User: The target is COX assembly mitochondrial protein from Mesangiospermae, possibly just one domain.

Target sequence: MEEVGRDRTGCENLQRALSECHQRFGPGATRDAACRHLNRALAECLVSFVCPEESEAVRTLCGSGGTRLKRSQCQQAQLSLSVCISSHQPD

Starting nanobody, numbered sequentially: QVQLVESGGGLVQAGGSLRLSCAASGSISSFDVMGWYRQAPGKQRELVATINSGGLAAYADSVKGRFTISRDNAKNTVYLQMNSLKPEDTAVYYCRHVLVDRIGLRWYWGQGTQVTVSS

Modelled complex:
């Protein structure tokens, strides 16, 4: 059984990195584009605590280029993750 | 702060079409999942469709082939095109939006828009 709350310490580093990226740019499209990769990395970190099995499936199945089967499995994992994230009821 | 504003609901005859819109205020450049849920009287709120930041969509079986979710990132808006509507589609439709920011994940609901499909 995974302890979700304790496994989020790595996300704090990404939160700090995103904040630092935002300090380099004023609000707007330039900041959004420049900091997008950090925002995505933070999102992937945070959702792994909310939807751990679905997140792991995406990491495993979408981490390589591959056959048509592997791309299909990656797509299904992404759909399952999206449904899990959307369906989450905080608290 | 982000606010979700829904529009496009109303009364329509069976077989007709409606297009729902949900505009999100603020700057939205973060990873997000957008979706639509619905709640009929006496029933639990259920997922209708989701779409991720890359445009990959999922649908409930009951709406596949009739409903299409799409998003316009420049306008921070998600749409639900509803075709071939049935009386069973009658419900309050809620926009659901998930954002990431420096503070964490944020989940938002719209206030809901009524869709009524008459026989």
């Amino acid at each position: 059984m995974e302890e979700v709350g304790r496994d989020r310490t790595g996300c704090e580093n990404l939160q700090r990195a995103l904040s630092e990226c935002h300090q380099r740019f004023g609000p707007g499209a330039t900041r959004d584009a420049a900091c997008r990769h950090l925002n995505r990395a933070l999102a992937e970190c945070l959702v792994s605590f909310v939807c751990p099995e679905e997140s792991e499936a995406v990491r495993t199945l979408c981490g390589s280029g591959g056959t048509r089967l592997k791309r299909s499995q990656c797509q299904q994992a992404q759909l399952s993750l999206s449904v899990c994230i959307s369906s989450h009821q905080p608290d | 702060q982000v606010q979700l504003v829904e529009s496009g609901g109303g009364l329509v005859q069976a077989g007709g079409s409606l297009r729902l819109s949900c505009a999100a205020s603020g700057s939205i450049s973060s990873f997000d999942v957008m979706g639509w849920y619905r709640q009929a009287p006496g029933k639990q709120r259920e997922l209708v469709a989701t779409i991720n930041s890359g445009g990959l969509a999922a649908y409930a079986d009951s709406v596949k082939g009739r409903f299409t979710i799409s998003r316009d990132n420049a306008k921070n808006t998600v749409y639900l095109q509803m075709n071939s509507l049935k009386p069973e589609d009658t419900a309050v439709y809620y926009c659901r939006h998930v954002l990431v920011d420096r503070i964490g994940l944020r989940w938002y609901w719209g206030q809901g828009t009524q869709v009524t499909v008459s026989s």

Reply: All structures and binding outcomes here are computed predictions, not measurements.

User: What do Ser29Ala, Asn52Tyr and Val100Pro do to the binder?

Reply: Ser29 in CDR1 grazes target Asn39, and Asn52 in CDR2 grazes target Gln78 and Ser82. Val100 in CDR3 contacts target Leu42 and Ala43, its backbone hydrogen-bonding to Asn39. The predicted effect is strongly negative, and no reliable pose emerges. Proline may distort CDR3, though any of the three could be responsible.

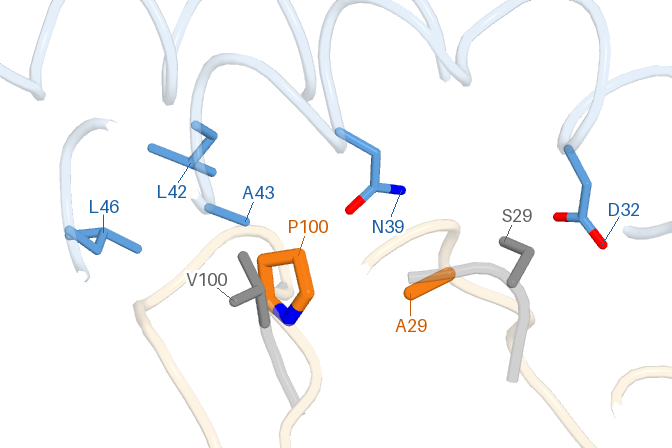
Val100Pro and Ser29Ala near target Asp32, Asn39 and Leu42, with old side chains gray, new ones orange and target residues blue. Here and below, any dashes link polar atoms that lie close in one sampled model; some don't hold up in repeat predictions, and the text doesn't count them.

User: What about Ser29Arg, Val33Asn and Arg96Tyr?

Reply: Besides Ser29's light contact, Val33 in CDR1 rests on target Ser82 and Ile85, while Arg96 in CDR3 hydrogen-bonds to the target backbone at Ser86 and His88. Predicted affinity falls sharply. Arg29 forms a salt bridge with target Asp32, and Asn33 and Tyr96 bond to target Ser86, apparently too little to replace the hydrophobic packing and backbone bonds lost.

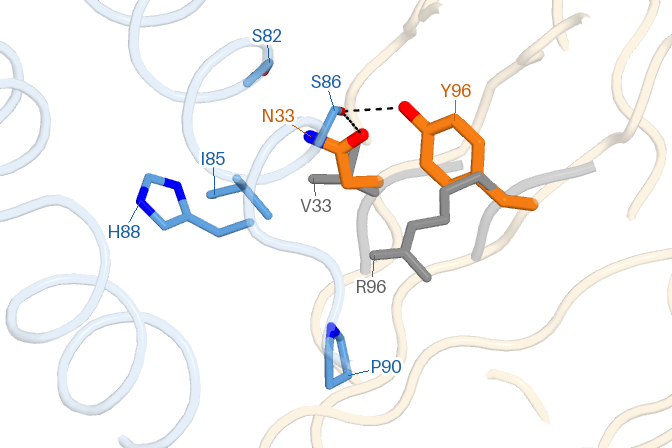
Val33Asn and Arg96Tyr near target Ser82, Ile85, Ser86 and His88.

User: And Arg96Gln alone, changing that same partner of the target backbone?

Reply: This design is more likely to bind, by the model, and becomes the parent. Gln96 gives up target His88 but packs against Ser86, bonding to both its backbone and side chain. A shorter, neutral amide probably fits this polar spot better.

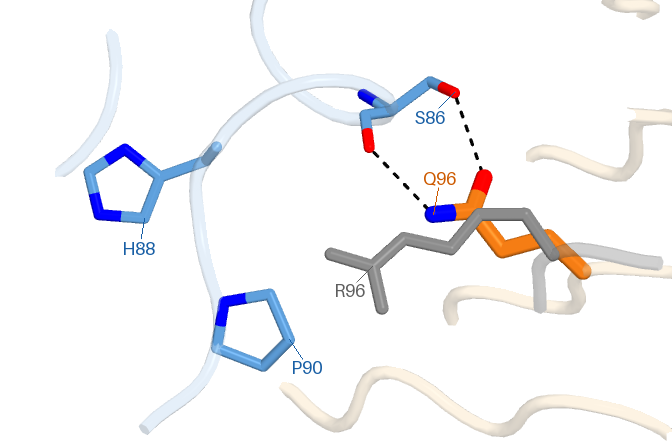
Arg96Gln beside target Ser86 and His88.

User: How does Trp107Asn fare?

Reply: Trp107 in CDR3 lies against target His88 and Pro90 and bonds to the backbone of Ile85 and His88. The predicted effect is large and negative. Asn107 only brushes target Gln89 and Pro90, presumably too small to cover the indole's surface.

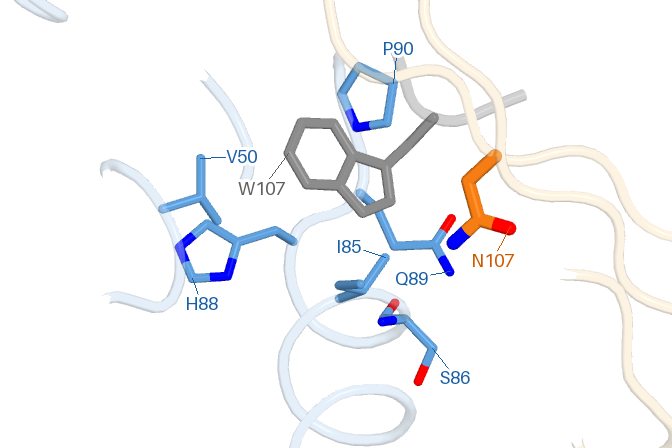
Trp107Asn near target Ile85, His88, Gln89 and Pro90.

User: What happens with Ser30Gly, Leu56Ile and Leu105Phe?

Reply: Ser30 in CDR1 bonds to target Asn39 and Arg40. Leu56 in CDR2 covers target Gln75, Gln78 and Leu79, and Leu105 in CDR3 meets target Val47 and Val50. Predicted affinity falls steeply, and the pose shifts. Phe105 adds hydrophobic contacts, but Gly30 loses its bonds and Ile56 keeps only Gln78, which may loosen both loops.

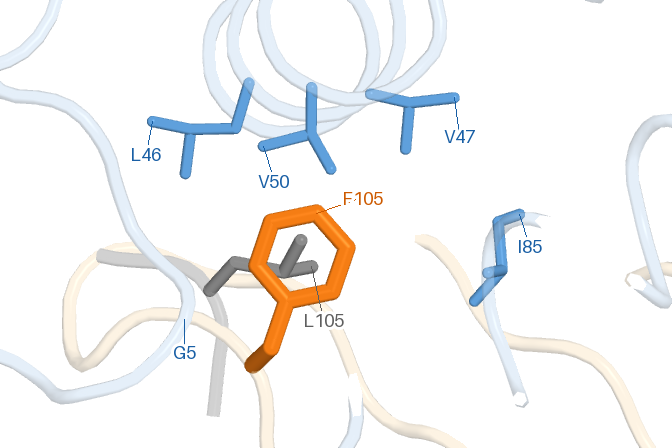
Leu105Phe among target Leu46, Val47, Val50 and Ile85.

User: And Leu56Thr, Arg102Lys and Leu105Ile?

Reply: Both leucines sit as before, and Arg102 in CDR3 leans on target Leu18 and Ser19. By the model, binding is much less likely. Lys102 keeps those partners, Thr56 loses target Gln78, and Ile105 trades target Val50 for Leu46. Beta-branched residues may fit worse, but such modest changes don't fully explain the drop.

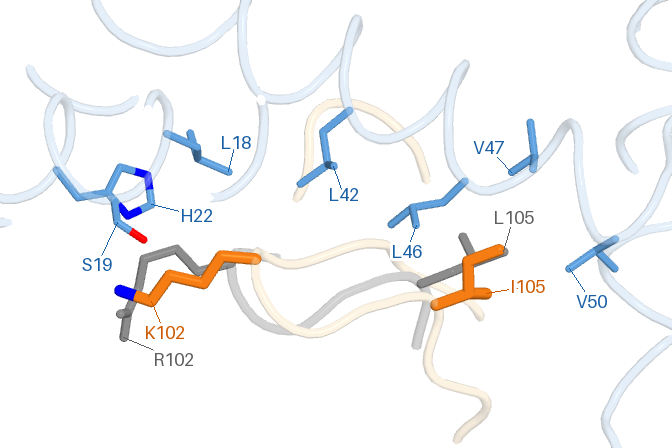
Arg102Lys and Leu105Ile near target Leu18, Ser19, Leu46 and Val47.

User: What does Val100Leu do?

Reply: Val100 still touches target Leu42 and Ala43 and bonds to Asn39. Predicted affinity falls. Leu100 packs against all three without the bond, and binder Arg102 leaves target Leu18 and Ser19. The longer side chain may displace this parent's loop.

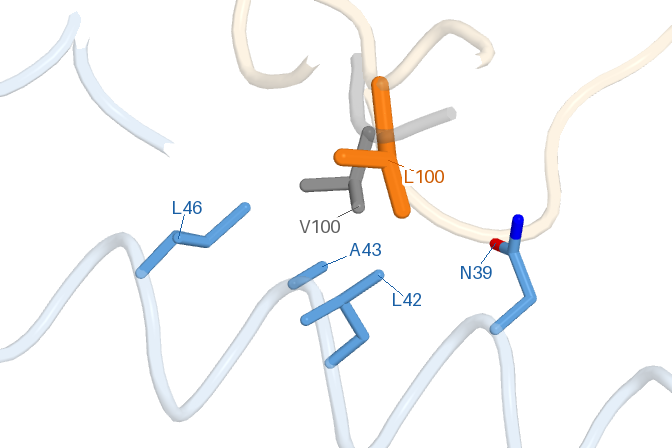
Val100Leu beside target Asn39, Leu42 and Ala43.

User: What about Ala57Thr, Val100Ile and Arg102Asp?

Reply: Ala57 in CDR2 skims target Leu79, while Val100 and Arg102 hold the contacts just described. The predicted effect is negative. Thr57 adds nothing, Ile100 lacks the bond to target Asn39, and Asp102 exchanges packing on target Leu18 for a bond to His22, perhaps too little compensation.

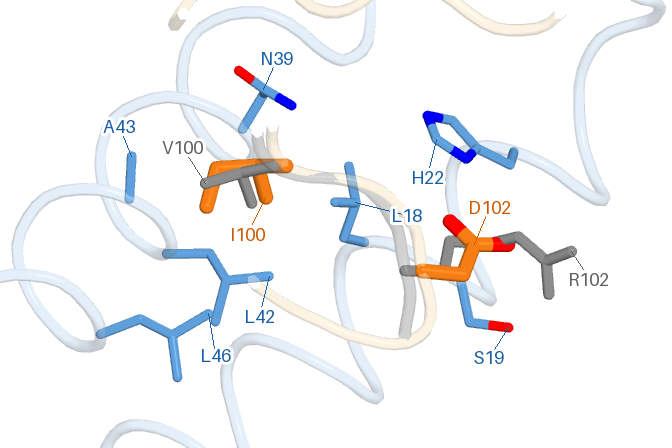
Val100Ile and Arg102Asp near target Leu18, His22, Asn39 and Leu42.

User: How do Ile28Met, Phe31Tyr and Gln96Leu fare?

Reply: In CDR1, Ile28 touches target Asp32, and Phe31 sits among target Ala43, Val47 and Ile85. Gln96 bonds to target Ser86. The design is less likely to bind, by the model. Met28 has no stable partner, Tyr31 loses Ile85, and Leu96 cannot make glutamine's hydrogen bonds. Each loss could contribute.

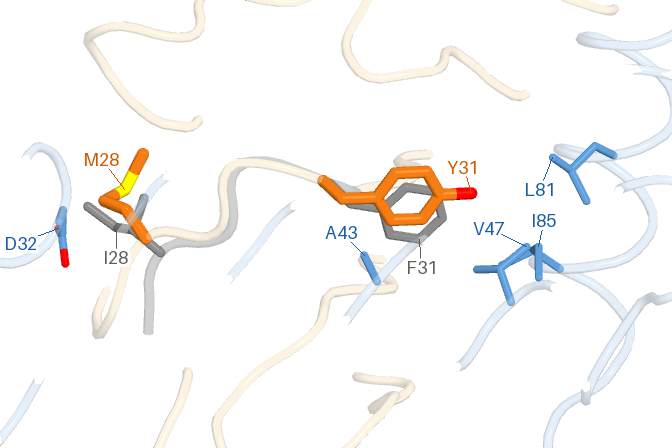
Phe31Tyr and Ile28Met near target Asp32, Ala43, Val47 and Ile85.

User: And Ile28Ser, Ser53Leu and Ile103Leu?

Reply: Ile28 rests on target Asp32, Ser53 in CDR2 has no lasting contact, and Ile103 in CDR3 bonds through its backbone to target Gln15. Predicted affinity rises, making this the parent. Ser28 hydrogen-bonds to Asp32, Leu53 has no steady partner, and Leu103 merely grazes Gln15. A hydroxyl plausibly suits the carboxylate, though no substitution is isolated.

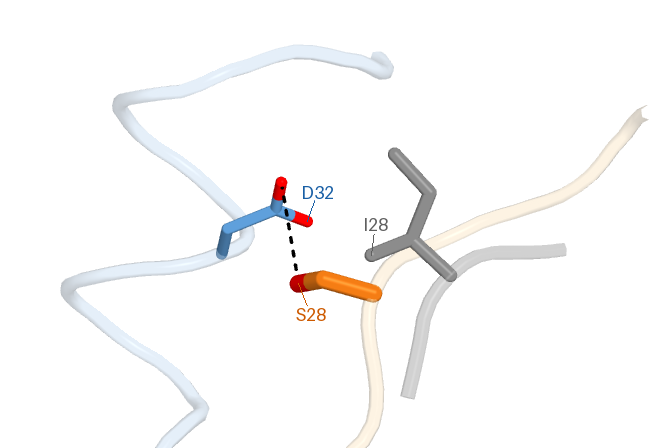
Ile28Ser beside target Asp32.

User: What comes of Ser28Ile, Val100Phe and Arg102Asp?

Reply: Ser28 bonds to target Asp32, Val100 to Asn39, and Arg102 now to Gln15 while touching Ser19. The predicted effect is strongly negative. Phe100 reaches further, to target Leu18 and Leu46, but Ile28 and Asp102 disengage, and binder Ser29 and Ser30 lose bonds. Extra packing apparently cannot replace that polar network.

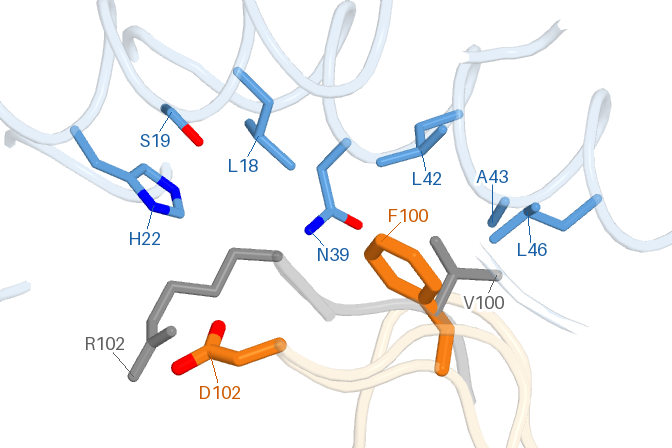
Val100Phe and Arg102Asp near target Leu18, Ser19, Asn39 and Leu46.

User: What about Trp107Met?

Reply: Trp107 covers target His88, Gln89 and Pro90 and bonds to Ile85's backbone. Predicted affinity falls. Met107 retains His88 and Pro90 but loses the bond, suggesting that hydrophobicity alone cannot stand in for the indole.

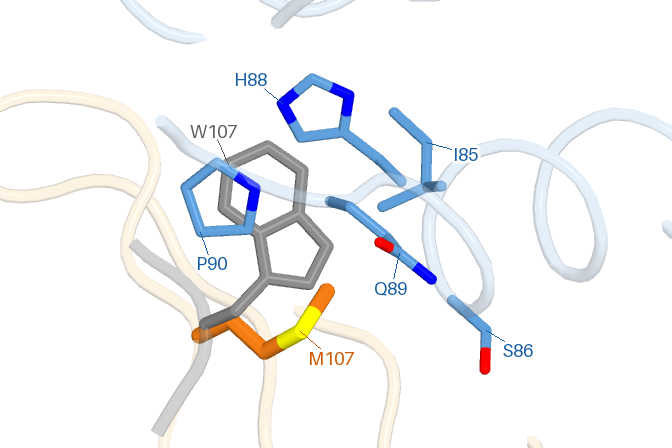
Trp107Met near target Ile85, His88 and Pro90.

User: What does Val100Leu do in this parent?

Reply: Valine again contacts target Leu42 and Ala43 and bonds to Asn39. By the model, the design is far less likely to bind. Leu100 packs against all three, but its bond disappears, as do those from binder Ser29 to target Asn39 and binder Arg102 to target Gln15. Again the surrounding loop seems to accommodate leucine poorly.

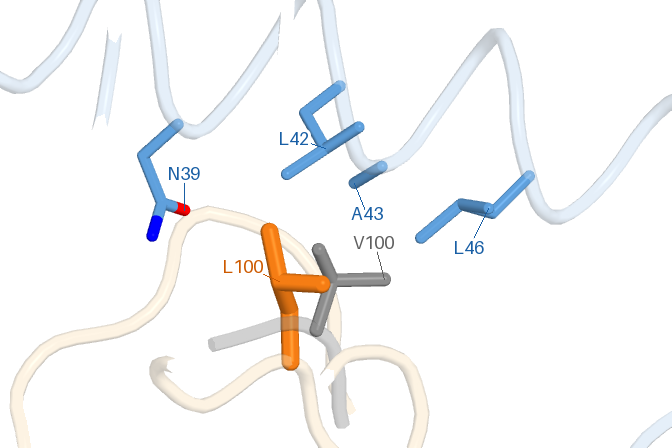
Val100Leu against target Asn39, Leu42 and Ala43.

User: And Val100Leu with Leu103Ile and Gly104Met?

Reply: Val100 sits as before, while Leu103 and Gly104 only brush target Gln15, with Gly104 also near Leu46. The predicted effect is positive, and this becomes the parent. Leu100 packs as it did alone. Ile103 bonds to target Gln15 and packs against it, Leu18 and Leu42. Met104 meets target Glu3, Gly5 and Arg6, and binder Leu105 pairs backbones with target Val4. Since leucine alone lowers predicted affinity, the gain probably depends on its neighbours and the newly engaged N-terminus.

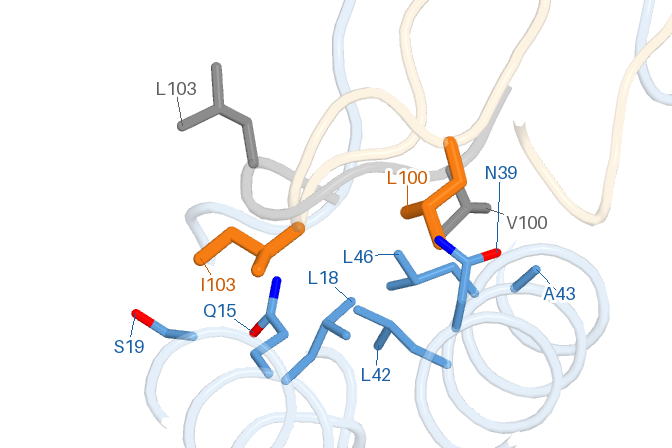
Val100Leu and Leu103Ile near target Gln15, Leu18, Asn39 and Leu42.

User: How about Ala57Tyr, Met104Trp and Leu105Tyr?

Reply: Ala57 skims target Leu79, Met104 and Leu105 hold the target's N-terminus, and Leu105 also touches target Leu46 and Val47. Predicted affinity falls a long way, with a shifted pose. Tyr57 adds nothing, Trp104 finds no steady partner, and Tyr105 contacts target Val47 and Ile85 without the Val4 bond. The rings may be too bulky here.

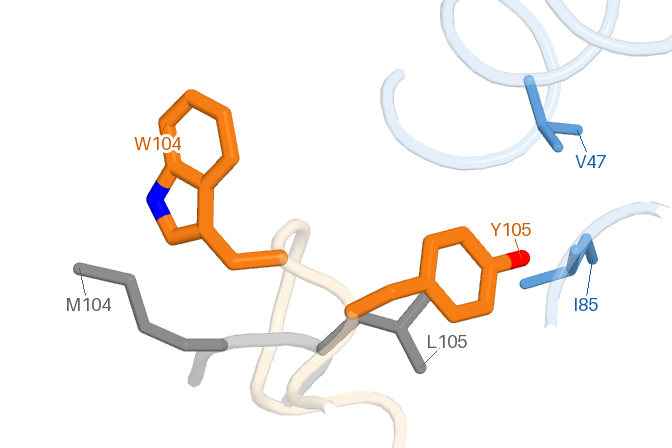
Leu105Tyr and Met104Trp near target Val47 and Ile85, with the old binder overlaid on the new pose.

User: And Val33Ala, Gln96Arg and Trp107Phe?

Reply: Val33 touches target Ser82, and Gln96 bonds to Ser86. Trp107 now spans target Glu2 to Val4, Val50 and His88, bonding to Glu2 and Ile85. Binding is less likely, by the model. Arg96 gains a salt bridge with target Glu2, but Ala33 loses Ser82, Phe107 loses Val50 and the Ile85 bond, and binder Ser30 sheds bonds. Together these losses probably dominate.

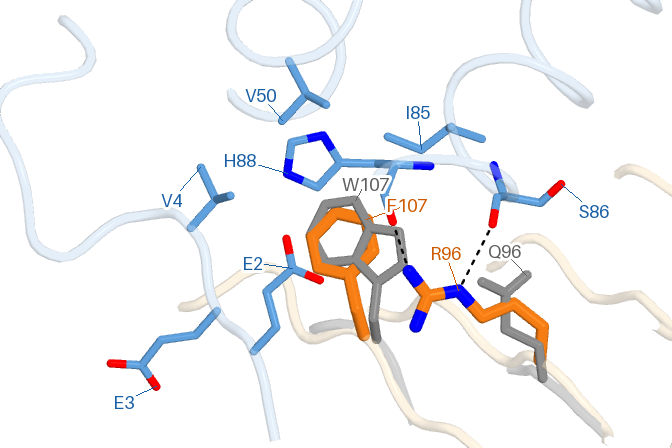
Trp107Phe and Gln96Arg near target Glu2, Val4, Ile85 and Ser86.

User: What do Ser30Asn, Leu100Phe and Leu105Phe do?

Reply: Ser30 bonds to target Asn39 and Arg40, Leu100 packs against Asn39, Leu42 and Ala43, and Leu105 links target Val4 with Leu46 and Val47. The predicted effect is heavily negative, with no dependable pose. Three larger side chains may crowd the interface, but there are no contacts to confirm it.

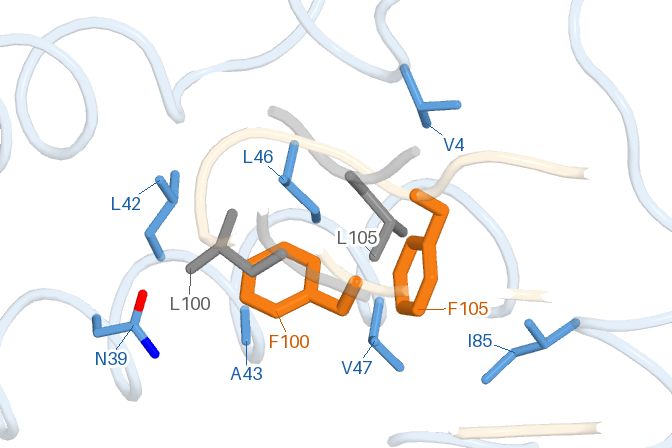
Leu105Phe and Leu100Phe near target Val4, Leu42, Leu46 and Val47.

User: Which design is best overall, and what does this target want?

Reply: The best carries Ile28Ser, Ser53Leu, Arg96Gln, Val100Leu and Gly104Met, with Ile103 restored. Its interface is confidently modelled, and its predicted affinity is far above the start's.

Final sequence: QVQLVESGGGLVQAGGSLRLSCAASGSSSSFDVMGWYRQAPGKQRELVATINLGGLAAYADSVKGRFTISRDNAKNTVYLQMNSLKPEDTAVYYCQHVLLDRIMLRWYWGQGTQVTVSS

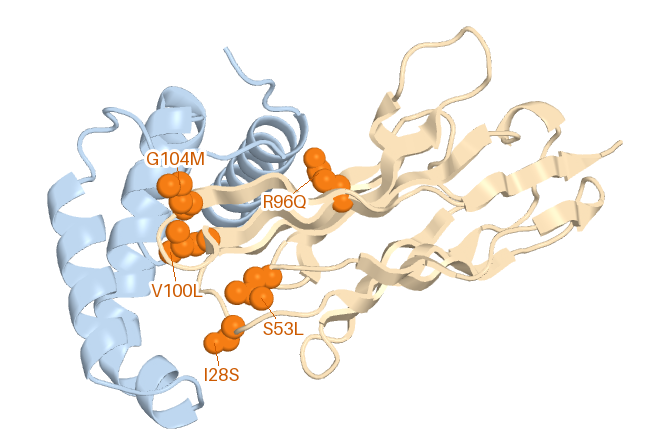
The final complex, with the target pale blue, the binder pale orange and changed side chains as orange spheres.

The predictions favor small hydroxyl residues at binder positions 28 and 30, facing target Asp32, Asn39 and Arg40, and a neutral amide at 96 for target Ser86. They favor Trp107, whose broad ring can also donate a hydrogen bond. Binder Phe31, Leu100, Ile103 and Leu105 cover the hydrophobic helix faces, Leu56 meets target Leu79, and Met104 through Tyr108 engage the target's N-terminus. The clearest evidence concerns positions 96, 100 and 107, where substitutions occur alone.

They disfavor shrinking Trp107 and introducing Leu100 without the neighbouring changes. Less certainly, since these come in combinations, they disfavor proline at 100, aspartate at 102, aromatics at 100, 104 or 105, and new salt bridges that cost existing packing and hydrogen bonds.